The target was a bacterial methyltransferase domain protein, and its sequence here may cover just one domain of it. The binding site spanned a helix, the neighbouring strands and a loop. The binder was a nanobody.

Target sequence: MPATPILSDTFDAILCIHVLEHIQEDRKAIHELYRILKPGGWAGISVPIRLDQKTYEDPSITLPEERERAFGETVHVRYYGYDLVDRLSEAGFHVQMYPGKEVDELSRQKYGLRDDENIFYCTKC

Starting nanobody: QVQLQESGGGLVQPGGSLRLSCAASGDISSTDNLGWYRQSPGKQRELVATIFPKGSTLHVYSVKGRFTISRENAKNAWYLQMNSLKPEDTGVYYCHAVSESDSSSWGQGTQVTVSS

Residues are numbered sequentially along each chain, without an antibody numbering scheme. All structures were computer models, and every effect on binding was predicted from those models rather than measured.

Round 1 tried L58Y in CDR2. The binder's L58 lay against a largely hydrophobic patch formed by the target's V85, V95, Q96, M97 and F120. The binder with L58Y was predicted to bind less avidly than the starting design, which stayed in place. The variant had no reliable pose, so its contacts could not be read, but a rigid ring with a polar tip may have suited the patch poorly.

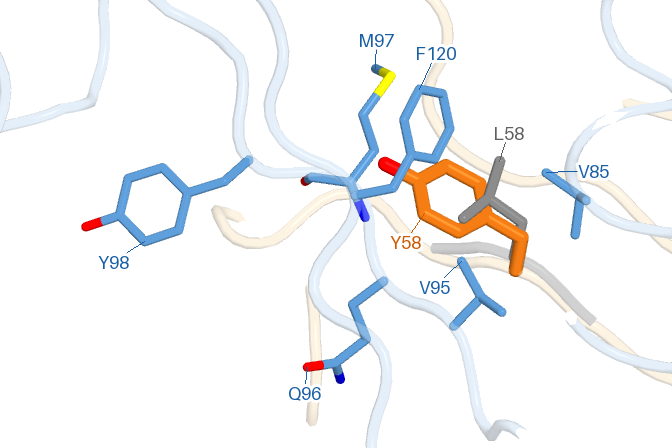
L58Y laid onto the earlier design's pose near target V85, V95, M97 and F120, with the old side chain gray, the new one orange and target residues blue. In every panel, a dashed line is a polar contact in that particular model; the text follows the consensus of the predictions, so the two can differ.

Round 2 tested F52L, also in CDR2, where the phenylalanine rested on the target's V85. Per the model, binding moved sharply upward, and the replacement was kept. L52 touched target Y82 and D86 as well as V85. Elsewhere, binder Y61 met target Y121, and binder D102 gained a hydrogen bond to the backbone of target K54. The smaller side chain probably let the loop settle more snugly against the helix.

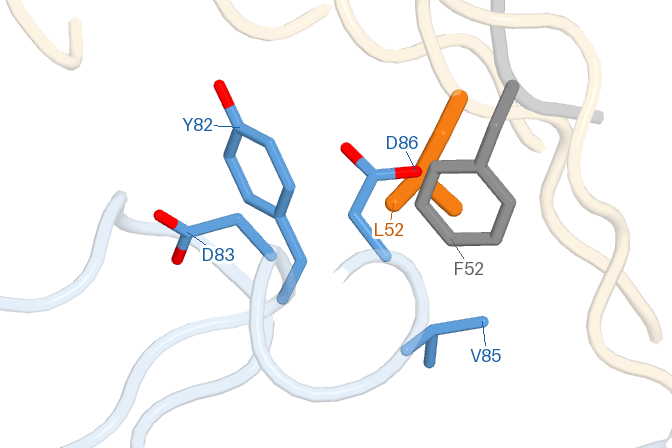
F52L beside target Y82, D83, V85 and D86.

Round 3 made L52R, putting a charge in place of the leucine that touched target Y82, V85 and D86. The mutant was expected to bind less avidly than the best design so far, and leucine stayed. R52 formed a salt bridge with D86 but left V85. Binder D32 found new contacts, while binder S56 lost its hydrogen bond to D86 and L58 lost target F120. The new ion pair apparently could not repay the disturbed packing.

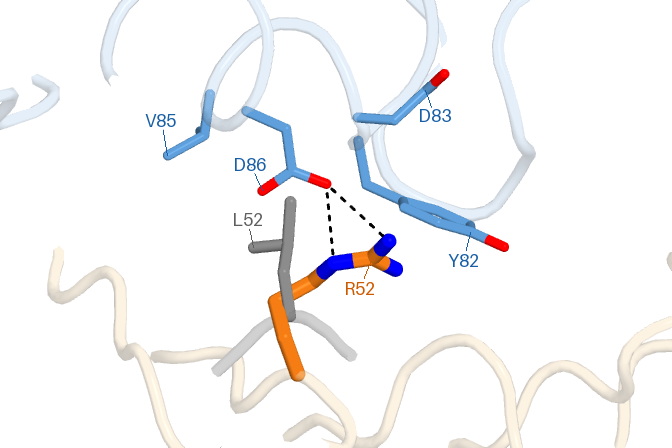
L52R with target Y82, D83, V85 and D86.

Round 4 introduced K54S in CDR2, where the binder's lysine formed a salt bridge with target E90. With this replacement, the modelled binder held the target more tightly, and the serine was carried forward. S54 traded the salt bridge for a hydrogen bond to target D86. An exposed salt bridge on a long, flexible side chain is often worth little, and a short hydroxyl-bearing one may have anchored the loop better.

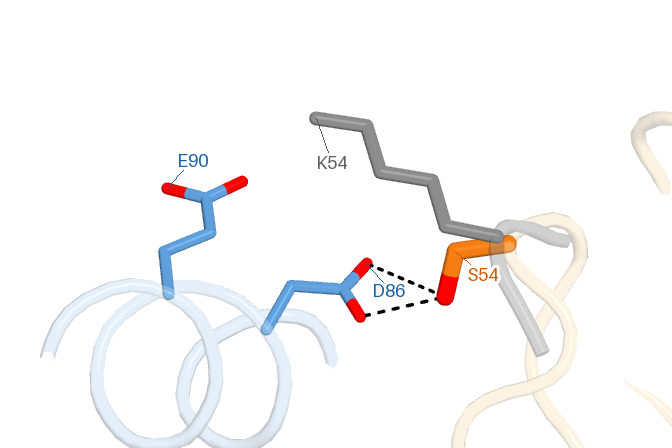
K54S near target D86 and E90.

Round 5 tried L58P, replacing the leucine on target V85, V95, Q96, M97 and F120. This binder was predicted to bind less avidly than the best design so far and was set aside. P58 retained only V85 and M97. Some contacts appeared nearby, but binder S56 lost its bond to target D86, and binder Y61 and K64 left target Q96. Proline probably covered too little of the patch and may also have distorted the backbone.

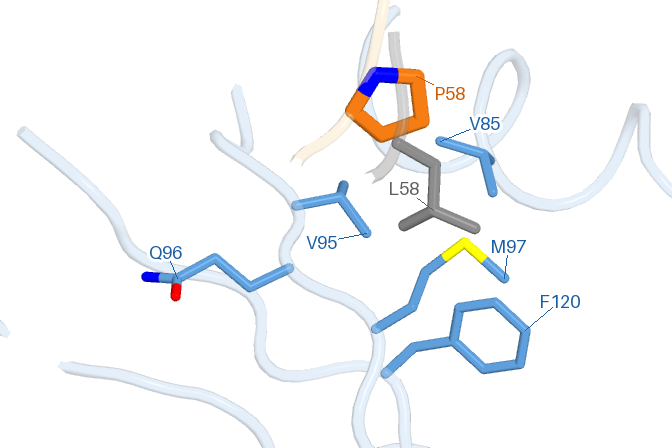
L58P against target V85, V95, Q96, M97 and F120.

Round 6 tested N33I in CDR1, where the asparagine leaned on target Y82. Computed binding fell steeply, so the asparagine remained. I33 kept Y82 and added target D52, yet binder L47 lost target M97 and binder D102 lost its backbone hydrogen bond to target K54. Isoleucine branches close to the backbone, and that shape may have nudged the nanobody out of position.

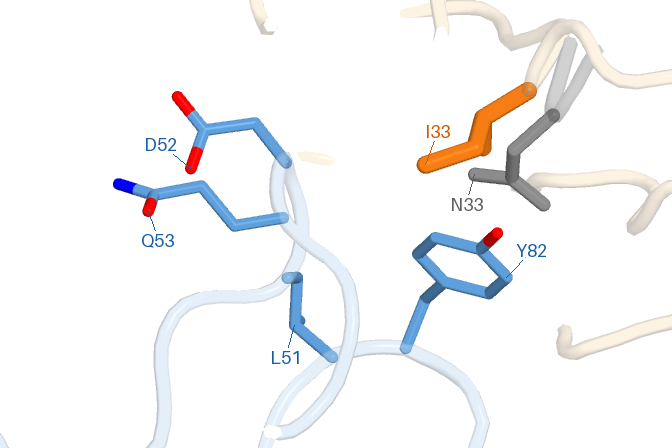
N33I near target L51, D52, Q53 and Y82.

Round 7 combined N33R, L52Y and V98I. Binder N33 touched target Y82, L52 touched Y82, V85 and D86, and V98 in CDR3 touched D52 and Y82. The mutant was expected to bind far less avidly than the best design so far and was dropped. R33 hydrogen-bonded to Y82 and Y52 kept the leucine's partners, but I98 made no lasting contact, and contacts elsewhere with target M97, Q96 and Q53 were lost. The added bulk may have crowded the interface, though no single replacement could be blamed.

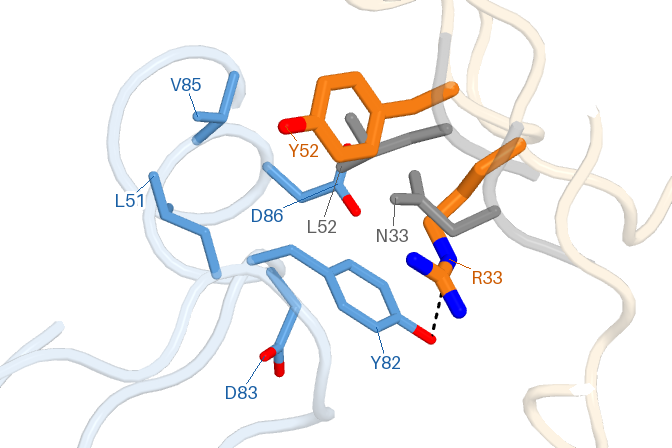
L52Y and N33R around target Y82, V85 and D86.

Round 8 combined L52Y, S54H and H96N. Binder L52 sat on target Y82, V85 and D86, S54 hydrogen-bonded to D86, and H96 in CDR3 only grazed target D52. With these replacements, the modelled binder held the target much more loosely, and none was kept. No dependable pose emerged. Rings at both 52 and 54 might have been too large beside the helix, but their effects could not be separated from that of H96N.

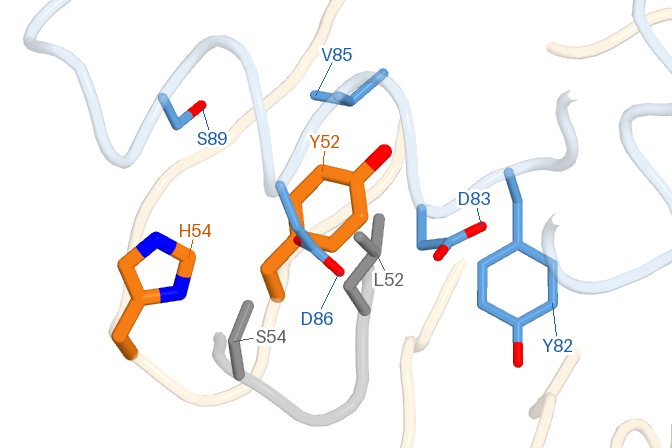
L52Y and S54H near target Y82, V85, D86 and S89.

Round 9 tried S54A, removing the hydroxyl that bonded to target D86. The binder with S54A was predicted to bind far less avidly than the best design so far, so serine stayed. A54 merely brushed D86, and nothing else changed notably. The comparison suggested that the hydrogen bond itself mattered and that being small was not enough.

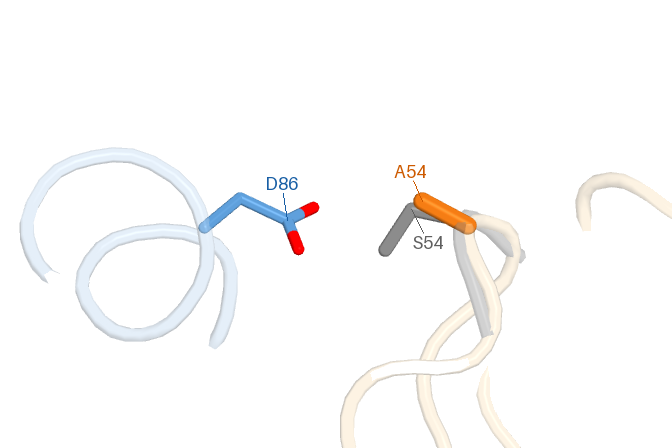
S54A beside target D86.

Round 10 tested L58S, at the leucine covering target V85, V95, Q96, M97 and F120. Per the model, binding moved far downward, and the replacement was discarded. The variant could not be placed with confidence. A small polar side chain would probably have left the hydrophobic patch uncovered.

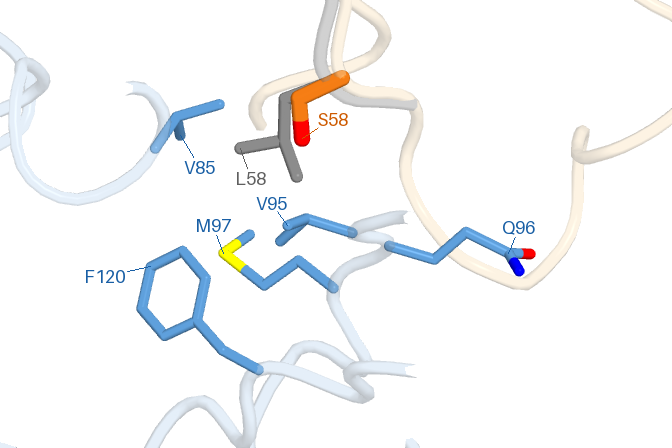
L58S laid onto the earlier design's pose, with target V85, V95, Q96, M97 and F120.

Round 11 made S54Y, again replacing the serine bonded to target D86. The mutant was expected to bind far less avidly than the best design so far and was not retained. Its pose was too uncertain to interpret. Tyrosine also carries a hydroxyl, but at the end of a large ring, where it probably could not stand in for that of serine.

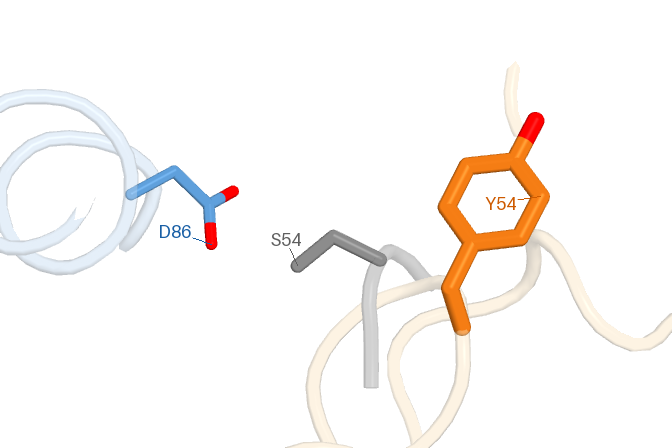
S54Y near target D86.

Round 12 combined N33L with D102T and S104H in CDR3. Binder N33 touched target Y82, D102 touched target Q53 and bonded to the backbone of target K54, and S104 grazed target D52. With these replacements, the modelled binder held the target more tightly, and all were carried forward. L33 stayed on Y82, now joined by binder P53. T102 only skimmed D52 and Q53, while H104 lay against D52 and hydrogen-bonded to it. Binder L52 left target D86, and Y61 left target Q96. Better packing on Y82, a partner for D52 and less negative charge near that aspartate could each have helped, but the credit could not be divided.

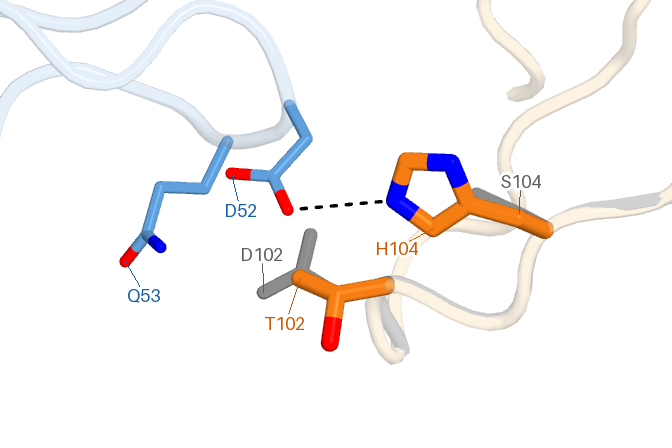
D102T and S104H near target D52 and Q53, with the old binder laid onto the new pose.

Round 13 tried L33F, enlarging the leucine that rested on target Y82. This binder was predicted to bind far less avidly than the best design so far, so L33 remained. F33 still touched Y82, but binder P53 lost that residue and V98 lost target D52. The ring probably pushed its neighbours away. Together with N33I, this suggested that shape mattered here beyond simple hydrophobicity.

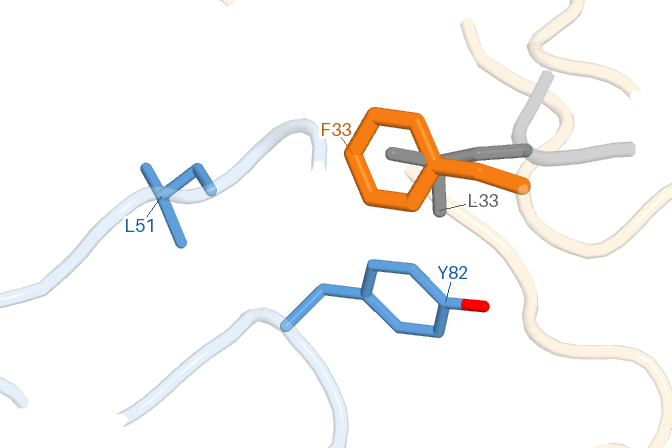
L33F beside target L51 and Y82.

Round 14 combined T31W, L58V and H104N. Binder T31 in CDR1 grazed target Y82, L58 covered the hydrophobic patch, and H104 packed against and bonded to target D52. Computed binding dropped sharply, and the set was rejected. W31 found no stable partner, V58 lost target V85 and F120, and N104 kept the hydrogen bond without the packing. Binder D32 gained Y82 as P53 lost it. Reduced coverage at 58 and 104 was a plausible cause, although neither was tested alone.

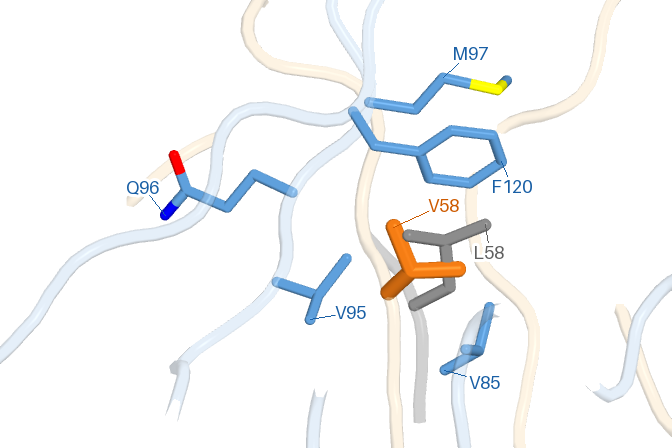
L58V against target V85, V95, Q96, M97 and F120.

Round 15 combined L33N, T102D and H104E. Binder L33 touched target Y82, T102 skimmed target D52 and Q53, and H104 bonded to D52. The mutant was expected to bind less avidly than the best design so far and was left behind. N33 and D102 resumed their earlier contacts, binder P53 left Y82, and E104 placed a negative charge beside D52. Repulsion in place of a hydrogen bond was a likely cost, but the accompanying reversions may have contributed too.

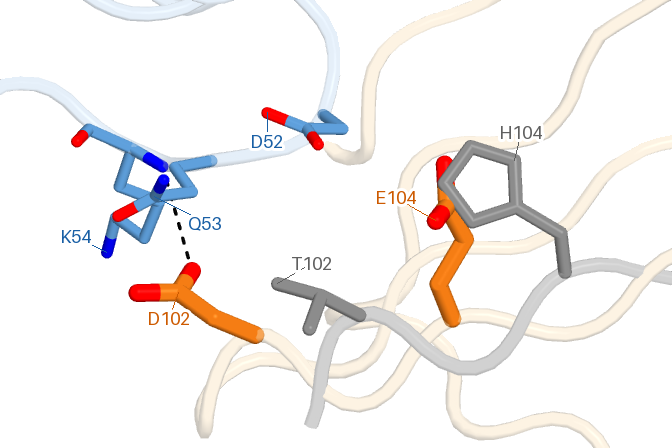
T102D and H104E near target D52, Q53 and K54.

Round 16 tested L58W, at the leucine on target V85, V95, Q96, M97 and F120. With tryptophan there, the modelled binder held the target much more loosely, and leucine was retained. W58 reached target L51 but gave up V95 and Q96, while binder L47 lost target M97. The large ring seemed to sit differently on the patch, at the expense of contacts along the strand.

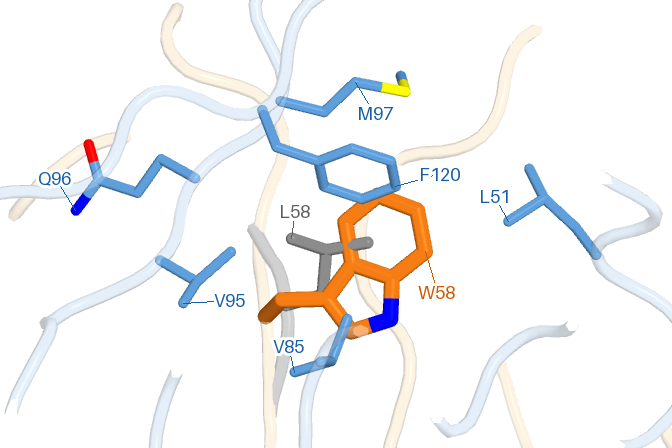
L58W among target L51, V85, V95, Q96, M97 and F120.

Round 17 tried T31I, where the threonine made only glancing contact with target Y82. The binder with T31I was predicted to bind about as avidly as the best design so far, which was therefore unchanged. I31 had no consistent target contact, although binder L33 and T102 now packed against target D52. Position 31 probably lay too near the rim for this replacement to matter much.

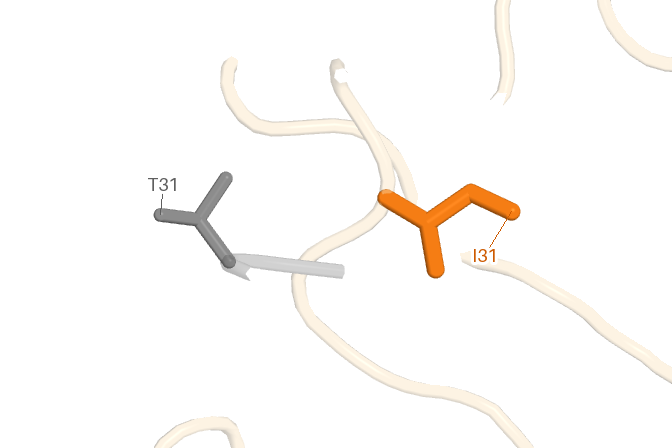
T31I with the old binder laid onto the new pose and no target residue close enough to be drawn.

The best design overall came from round 12 and carried N33L, F52L, K54S, D102T and S104H. It had a confidently modelled interface and was predicted to bind far better than the starting nanobody.

Final sequence: QVQLQESGGGLVQPGGSLRLSCAASGDISSTDLLGWYRQSPGKQRELVATILPSGSTLHVYSVKGRFTISRENAKNAWYLQMNSLKPEDTGVYYCHAVSESTSHSWGQGTQVTVSS

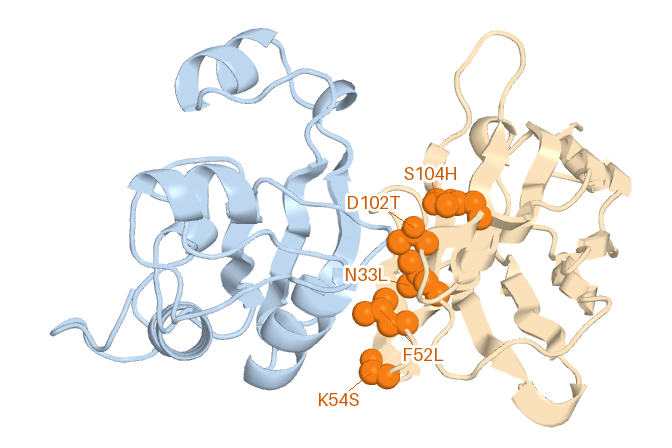
The whole final complex, with the target pale blue, the binder pale orange and the side chains that differ from the start as orange spheres.

Against this target, the predictions favored medium-sized hydrophobic side chains at the centre of the interface. Leucine at binder position 58 covered target V85, V95, Q96, M97 and F120, and neither larger nor smaller alternatives matched it. Leucine at 52 suited target Y82 and V85 better than phenylalanine or arginine did. Next door, binder H59 and Y61 formed backbone hydrogen bonds with target M97 in both the starting and final designs, though neither was varied.

The target's aspartates appeared to want well-placed hydrogen-bond donors. Serine at binder position 54 served target D86, alongside S56. Histidine at 104 served target D52 and leucine at 33 lay on target Y82, although these were favored only as a set with T102. The predictions argued against aromatic rings at 33, 52, 54 and 58, against isoleucine at 33, against losing the short hydroxyl at 54 or trading packing for a salt bridge at 52, and, more tentatively, against a negative charge facing target D52.